A binder at this site on L-rhamnose mutarotase, from Eubacteriales, has to fit a chemically mixed surface. Helices, a strand and loops bring together greasy side chains, glycines with exposed backbone, and charged residues. Covering nonpolar surface can favor binding, but burying a polar group without a partner carries a cost, and every side chain must fit the room available.

Target sequence: MEKRVWTGKILPGKLEEYIRTHQQIWPEMTEALNTQGIHNYTIWNNNDTVIGYYECESLQYADKVKQESEICKRWAELMGGIMVLDAEPETNEIKSYQQIFGHK

The binder is a nanobody, starting from this sequence: QVQLVESGGGLVQAGGSLRLSCAASGIISSINQMGWYRQAPGKERELVAGIVTKDGSTYYADSVKGRFTISRDNAKNTVYLQMNSLKPEDTAVYYCAAFVFSSFARFYWGQGTQVTVSS

Backbone model:
């Protein structure tokens, strides 16, 4: 079982749109998440901050499926007008997080 | 790949104005947003202003609203940051950024341009 945490910021004035698009998620996007092997995906918000968490059997596999998915590409284009992911300050990558605790 | 080149930084007295420019080149059709971030000594890099390339909508940090204006020249793939009513608190290295939200989110950064606002 592998896990990912990501964080980002919702663009000013876009919070209602962000929430609406997730509450009315495209059925094809749900299928794309299932094909990636993603489960227990939750997204949390306070002010402009968003935090996402999900689980999968393999992050490498999930990322490969996402990279090849036209639905995930369309979703990414939609999100590109609504939010921005937090960046690592000295690289071209998004900020990454390490798990430091777990309890079943 | 995306390359970003900033220009227009410098030293200015409080209350003055500067205009920053950022020219994008390379695979620019994939850029979803362009914008400006800044980093003062001892602080984290923070968003200043951005523009969504597809619909031209703009957004600003609260600290610069009403004083800074971002705009884009689509023909030249250049974004501008007009900075008016500058304050000493605006002193920072300003970085142009491009956000590409394709298979994986990628950030591209310019080298940064120093803006120093003296009292």
């Amino acid at each position: 079982m592998e896990k990912r945490v990501w964080t980002g910021k919702i663009l000013p004035g876009k919070l209602e749109e962000y929430i609406r698009t997730h509450q009315q998620i495209w059925p094809e996007m749900t299928e794309a998440l299932n094909t990636q092997g993603i489960h227990n995906y939750t997204i949390w918000n306070n002010n402009d901050t968003v935090i996402g968490y999900y689980e999968c059997e393999s992050l490498q596999y999930a990322d490969k499926v996402k990279q090849e998915s036209e639905i995930c590409k369309r979703w990414a284009e939609l999100m590109g007008g609504i939010m921005v992911l937090d960046a690592e300050p000295e690289t071209n990558e998004i900020k990454s997080y390490q798990q430091i605790f777990g309890h079943k | 790949q995306v390359q970003l080149v900033e220009s227009g930084g410098g030293l200015v007295q409080a209350g003055g104005s500067l205009r920053l420019s950022c020219a994008a080149s390379g695979i620019i059709s994939s850029i979803n947003q362009m914008g400006w971030y800044r980093q003062a000594p001892g602080k984290e890099r923070e968003l200043v202003a951005g523009i969504v390339t597809k619909d031209g909508s703009t957004y600003y940090a609260d600290s610069v609203k009403g004083r800074f204006t971002i705009s884009r020249d689509n023909a030249k793939n250049t974004v501008y940051l007009q900075m008016n009513s500058l304050k000493p608190e605006d002193t920072a290295v300003y970085y142009c950024a491009a956000f590409v939200f394709s298979s994986f989110a990628r950030f591209y950064w310019g080298q940064g341009t120093q803006v120093t606002v003296s009292s």

All structures and binding outcomes here are computed, not measured, and reflect how a model rates each variant's predicted interface. Residues are numbered sequentially along each chain, not by an antibody scheme. Each trial makes one change to the best design so far and is compared with it.

## Trial 1: F107Y

What does F107Y do by adding a hydroxyl to a ring in the binder's CDR3? It makes no appreciable predicted difference and is not kept. F107 lies against the target's V84, L85, D86 and A87 and forms a backbone hydrogen bond with N92. Tyrosine retains only the V84 and A87 contacts, so the others appear dispensable in this setting.

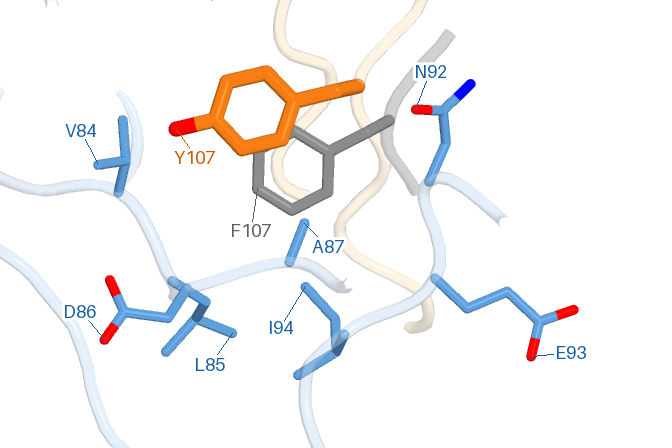
F107Y beside the target's V84 to A87 and N92, with the old side chain in gray, the new one in orange and target residues in blue. Each close-up shows one of several predicted models, with close polar atoms joined by dashes; the text counts only contacts that most of the models share.

## Trial 2: A105L

How does A105L, which enlarges a nonpolar CDR3 side chain, fare? The design ranks about the same, so alanine stays. Leucine keeps alanine's contact with the target's L85 and reaches I94, a good chemical match. However, the binder's Q33 and F107 stop resting on the target's G80 and V84, respectively, which may offset the added contact.

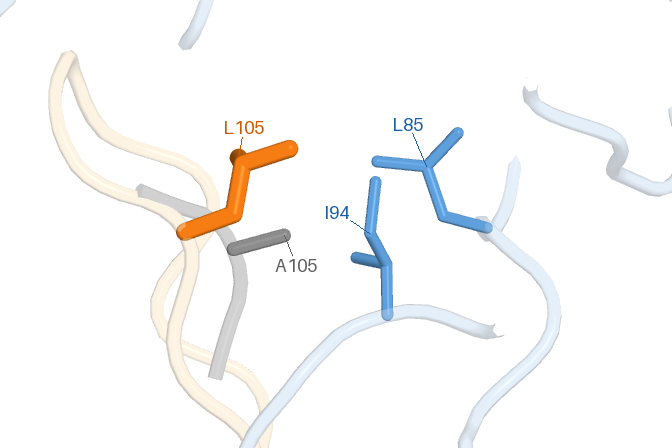
A105L with the target's L85 and I94.

## Trial 3: F99L

What follows when F99L replaces a CDR3 ring with a branched chain? The prediction is essentially unchanged, and the change is set aside. F99 rests on the target's V84, which leucine hardly reaches, while the binder's F107 shifts from V84 toward N92 and E93. Close contact with V84 from position 99 does not seem essential.

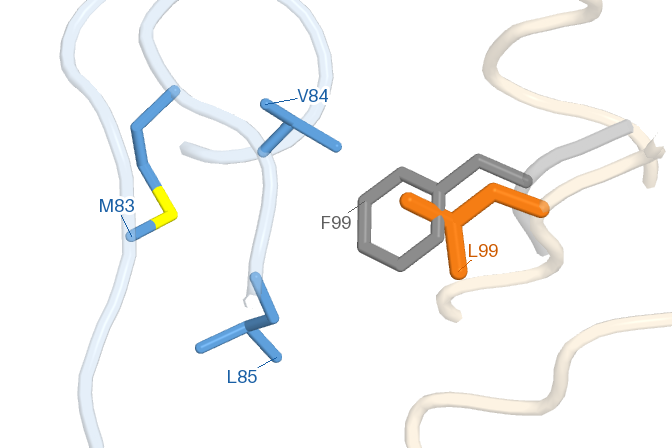
F99L with the target's M83, V84 and L85.

## Trial 4: S103Y

What is the effect of S103Y, a small-to-large change in CDR3? Neither a gain nor a loss is predicted, and serine remains. Both side chains lie against the target's Q67. The ring finds no additional partner, which suggests that there is room here but little for it to grip.

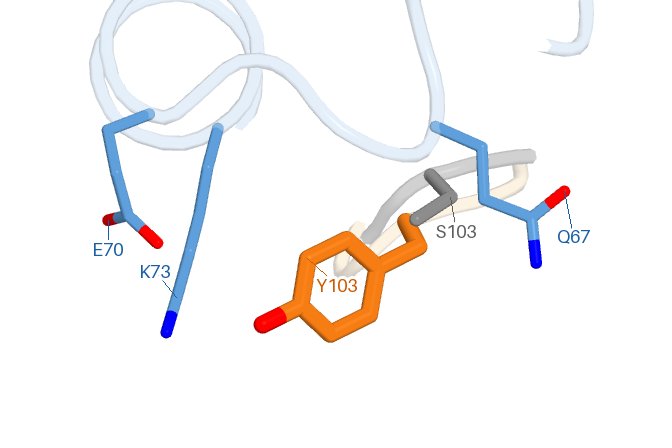
S103Y with the target's Q67, E70 and K73.

## Trial 5: Y59I

What happens when Y59I substitutes isoleucine in CDR2? A large loss is predicted, so tyrosine stays. Y59 covers L11 and P12 in a target loop, and with isoleucine the model cannot place the binder reliably. Aromatic faces pair well with proline rings, and a shorter, branched chain may be unable to supply that fit.

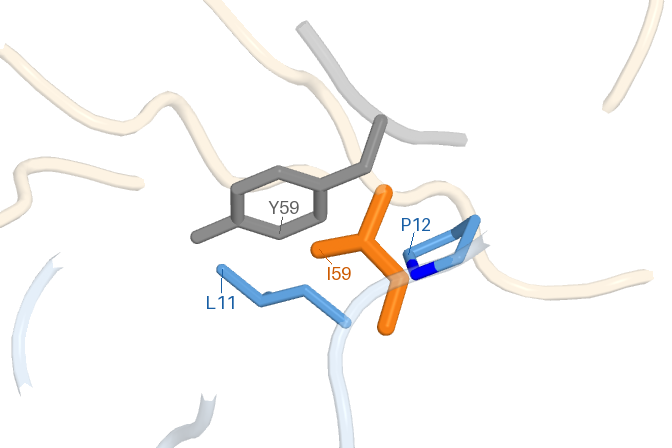
Y59I with the target's L11 and P12.

## Trial 6: F101I

How does the design respond to F101I in CDR3? The change is expected to hurt and is discarded. F101 nestles among the target's A76, M79, G80, M83 and L85, a nonpolar patch where helix meets strand. The variant has no dependable bound arrangement to inspect, but the starting design seems to rely on the ring's broad coverage.

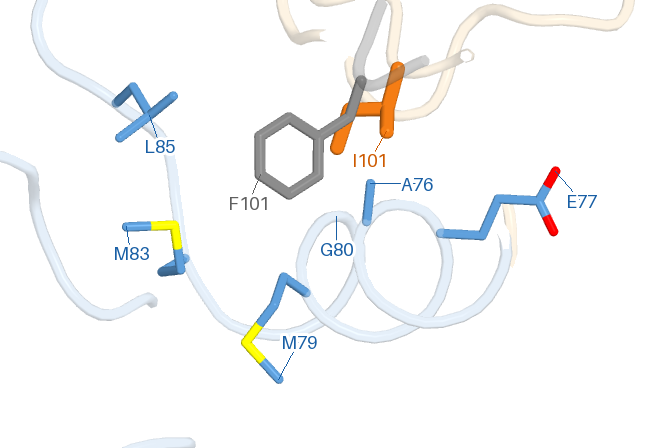
F101I with the target's A76, M79, G80, M83 and L85.

## Trial 7: F104M

Where does F104M, which puts a flexible chain in place of a CDR3 ring, leave the design? It ranks higher and becomes the best design so far. F104 presses against the target's polar D63 and Q67, whereas methionine only grazes Q67. Withdrawing a greasy ring from polar neighbors may be favorable, but no new contact explains the improvement.

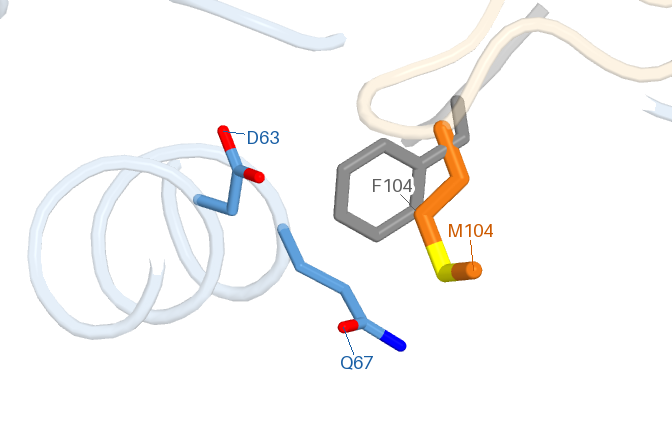
F104M with the target's D63 and Q67.

## Trial 8: S57R

What comes of adding a positive charge to CDR2 with S57R? The result is a predicted loss, and the change is dropped. Serine has no consistent contact with the target, but arginine extends to the target's K14. Both are positively charged, so repulsion is the likely cost.

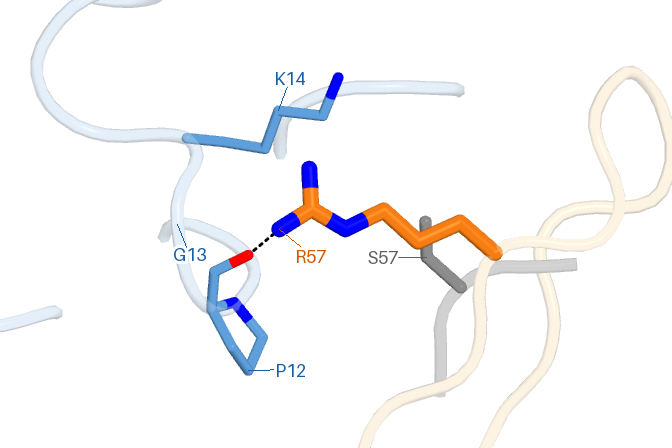
S57R with the target's P12, G13 and K14.

## Trial 9: S102W

How does S102W, placing the largest side chain in CDR3, affect the design? It is expected to help and is carried forward with F104M. Serine only brushes the target's A76, while tryptophan spreads across the helical residues Q67, C72, K73 and A76. Its flat indole probably fills unused space, covering small nonpolar groups and the hydrocarbon stems of longer side chains. Elsewhere, the binder's Q33 and framework L47 come to meet the target's L11 and P12.

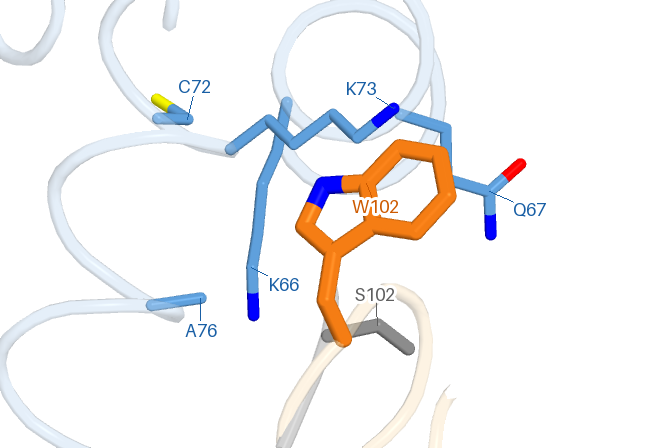
S102W with the target's K66, Q67, C72, K73 and A76.

## Trial 10: N32H

What does N32H bring to CDR1? The variant ranks lower, so asparagine is retained. Either residue sits against the target's G80. Salt bridges appear from the binder's D55 and R106 to the target's K14 and E93, while nonpolar contacts with the target's L11, P12 and L85 are lost. The trade may be unfavorable, though the local contact offers no explanation.

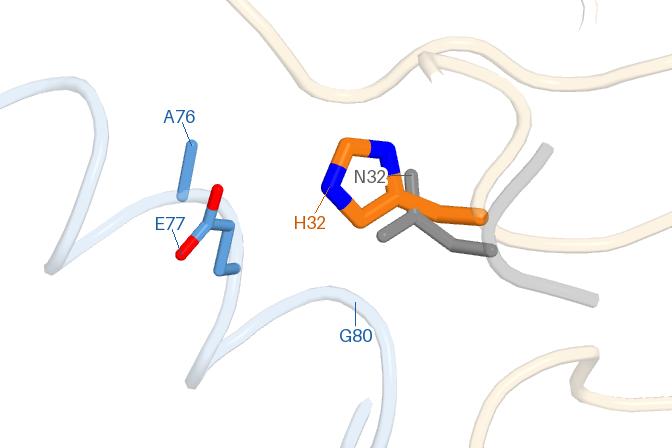
N32H with the target's A76, E77 and G80.

## Trial 11: F107H

What happens with F107H, a smaller and more polar ring in CDR3? The predicted outcome is level, and phenylalanine stays. In the best design so far, F107 touches the target's V84 and A87. Histidine gives up V84 but hydrogen-bonds to the backbone of L85, and a backbone bond with N92 also forms. The polar gains may simply balance the lost nonpolar cover.

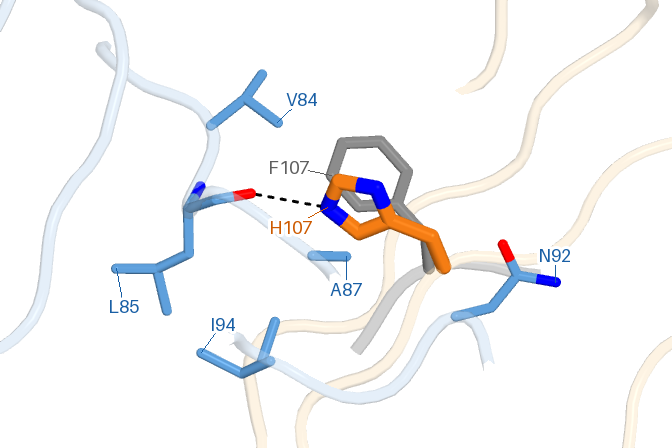
F107H with the target's V84, L85, A87 and N92.

## Trial 12: F107L

And how does F107L fare at the same position? It is expected to hurt considerably and is not adopted. Leucine keeps the target's A87 and hydrogen-bonds to N92 through its backbone, but loses V84 without gaining histidine's bond to L85. Since tyrosine and histidine are both tolerated, a flat ring seems to matter more here than greasiness alone.

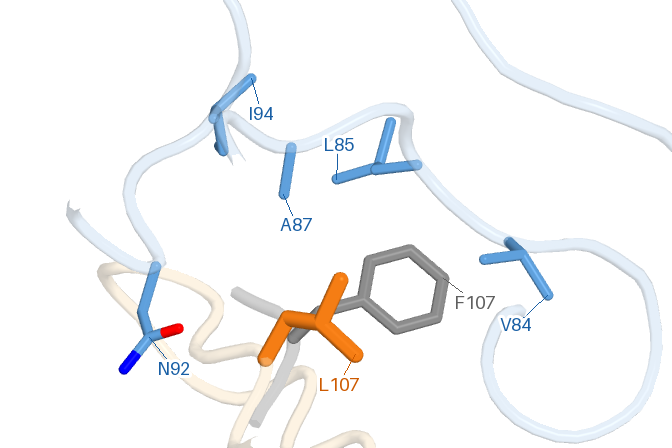
F107L with the target's V84, L85, A87 and N92.

## Trial 13: F101Y

What is the consequence of the hydroxyl that F101Y adds in CDR3? The design ranks far lower, and F101 remains. Tyrosine still meets the target's A76, M79, M83 and L85 but leaves G80, and contacts with the target's L11 and P12 are lost elsewhere. The hydroxyl gains no hydrogen bond to the target, so it may be costly to bury or may push the ring out of position.

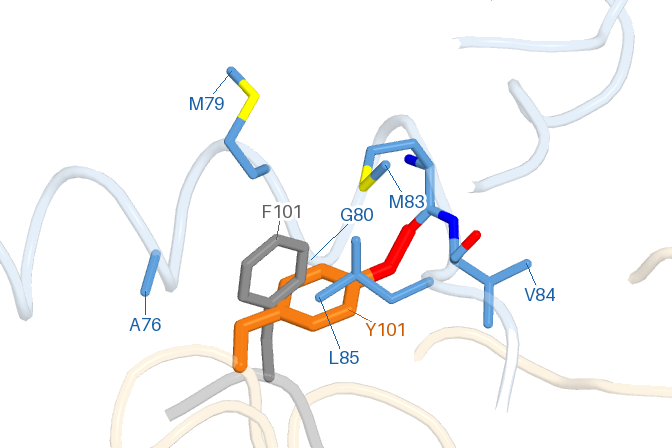
F101Y with the target's A76, M79, G80, M83 and L85.

## Trial 14: W102Q

What does W102Q do by putting an amide in place of the CDR3 indole? It brings a predicted loss, so tryptophan is kept. Like the original serine, glutamine scarcely reaches the target's A76, and the contacts from this position to Q67, C72 and K73 disappear. The binder's S103 gains a hydrogen bond to the target's Q67 backbone, apparently too little to replace the broad ring.

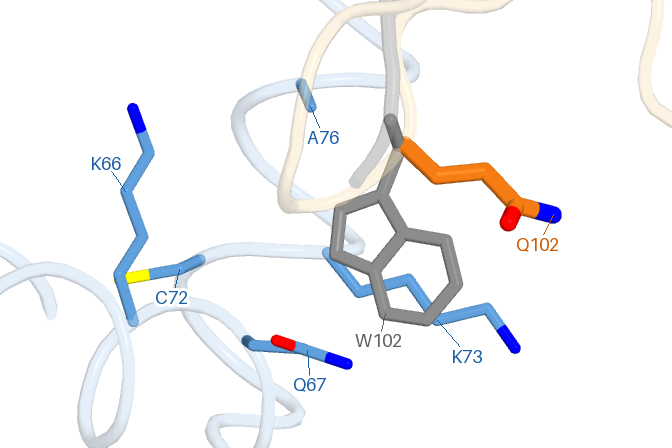
W102Q with the target's Q67, C72, K73 and A76.

## Trial 15: V52F

How does V52F, a larger nonpolar residue in CDR2, compare? The predicted loss is large, and valine stays. V52 sits against the target's G81, where the absence of a side chain allows a close approach to the backbone. No convincing complex emerges with phenylalanine, plausibly because the ring does not fit that narrow space.

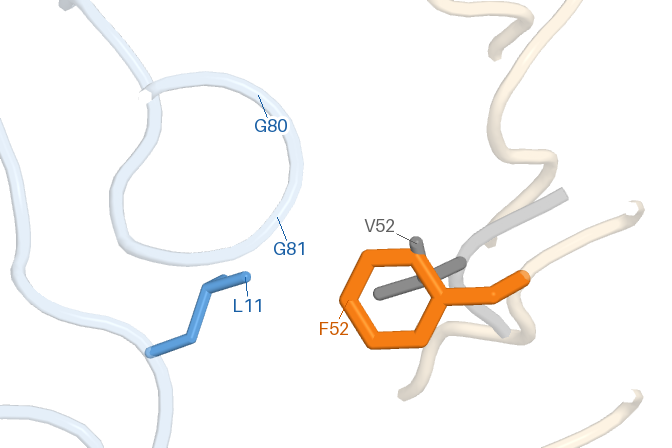
V52F with the target's L11, G80 and G81.

## Trial 16: F101I

What does F101I do now that the binder carries S102W/F104M? This time it ranks about level with the best design so far, and it is not kept. Isoleucine holds on to the target's A76, M79 and G80 but misses M83 and L85, while the binder's R106 forms a salt bridge with the target's E93. The neighboring W102 may steady the loop enough to tolerate a smaller side chain, although the trials do not separate its role from that of M104. The same change can have different effects in different backgrounds.

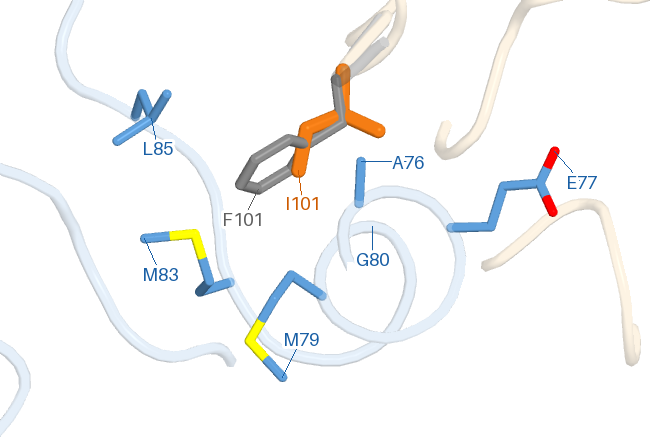
F101I with the target's A76, M79, G80, M83 and L85.

## Trial 17: F101H

What about F101H, which offers a polar ring at this position? It is expected to hurt badly and is rejected. Histidine hydrogen-bonds to the backbone of the target's A76 and still touches M79, but lets go of G80, M83 and L85. Together with the tyrosine and isoleucine results, this suggests that the patch needs nonpolar character more than it needs a ring.

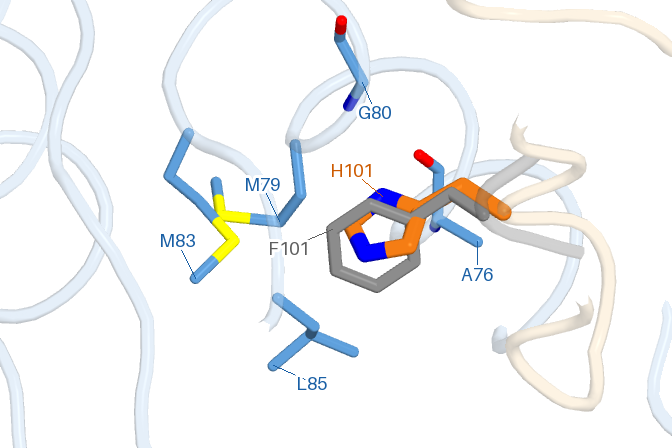
F101H with the target's A76, M79, G80, M83 and L85.

## Trial 18: F107W

How does F107W, with its larger ring system, fare in CDR3? It gives a predicted gain and joins the best design so far. Tryptophan preserves the contacts with the target's V84 and A87, lies against N92, and hydrogen-bonds to the L85 backbone, with a backbone-to-backbone bond to N92 as well. It seems to combine phenylalanine's nonpolar cover with histidine's hydrogen bonding, each of which ranks lower on its own.

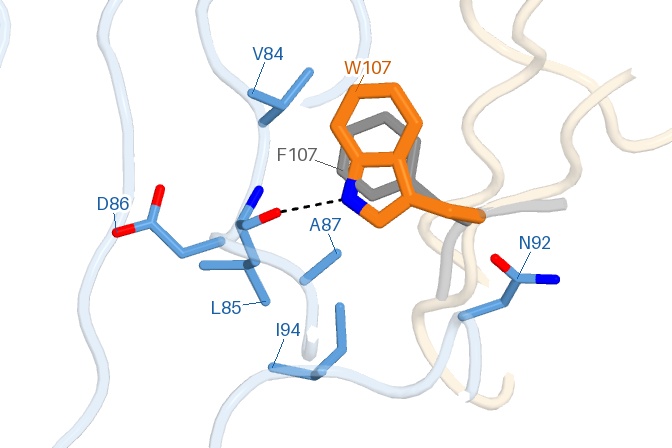
F107W with the target's V84, L85, A87 and N92.

## Trial 19: Q33R

What follows from Q33R, a longer, charged side chain in CDR1? The variant ranks much lower, and glutamine is retained. Q33 touches the target's L11 and hydrogen-bonds to the backbone of G80 and M83. With arginine the model finds no well-defined placement, perhaps because its length and charge cannot be accommodated where the amide fits.

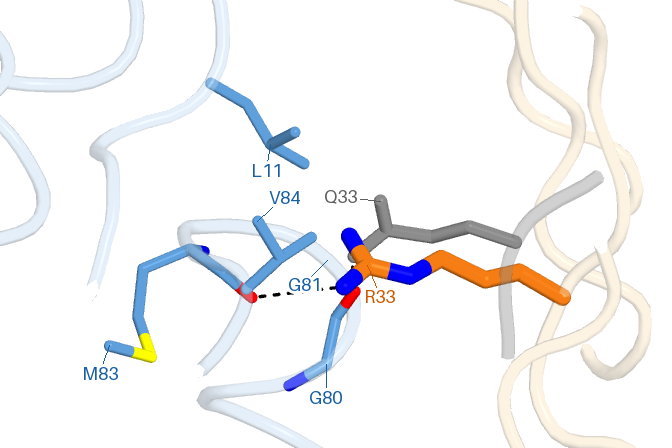
Q33R with the target's L11, G80, G81 and M83.

## The overall best design

The best design carries S102W/F104M/F107W. It ranks far higher than the starting nanobody, and its interface is predicted with confidence.

Final sequence: QVQLVESGGGLVQAGGSLRLSCAASGIISSINQMGWYRQAPGKERELVAGIVTKDGSTYYADSVKGRFTISRDNAKNTVYLQMNSLKPEDTAVYYCAAFVFWSMARWYWGQGTQVTVSS

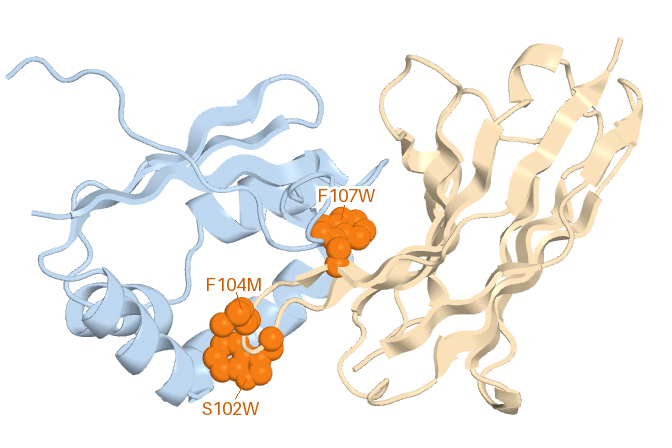
The whole final complex, with the target in pale blue, the binder in pale orange and the side chains that differ from the start as orange spheres.

## What this target wants

The predictions favor a CDR3 that covers the target's helices and strand with broad side chains. Binder position 101 needs a nonpolar residue for the patch from A76 to L85, with phenylalanine the most dependable of those tried. Tryptophan is favored at 102, over the target's Q67, C72, K73 and A76. It is also favored at 107, where it both covers the target's V84 and A87 and hydrogen-bonds to the L85 backbone. Methionine is preferred to phenylalanine at 104, while 99, 103 and 105 tolerate the alternatives tried.

Outside CDR3, the predictions favor keeping Q33 for its hydrogen bonds to the target's backbone, compact V52 against the target's G81, and aromatic Y59 over the target's L11 and P12. They argue against a polar ring at binder position 101, a small or amide side chain at 102, leucine at 107, histidine at 32, added bulk at 52, arginine at 33, and a positive charge at 57 beside the target's K14.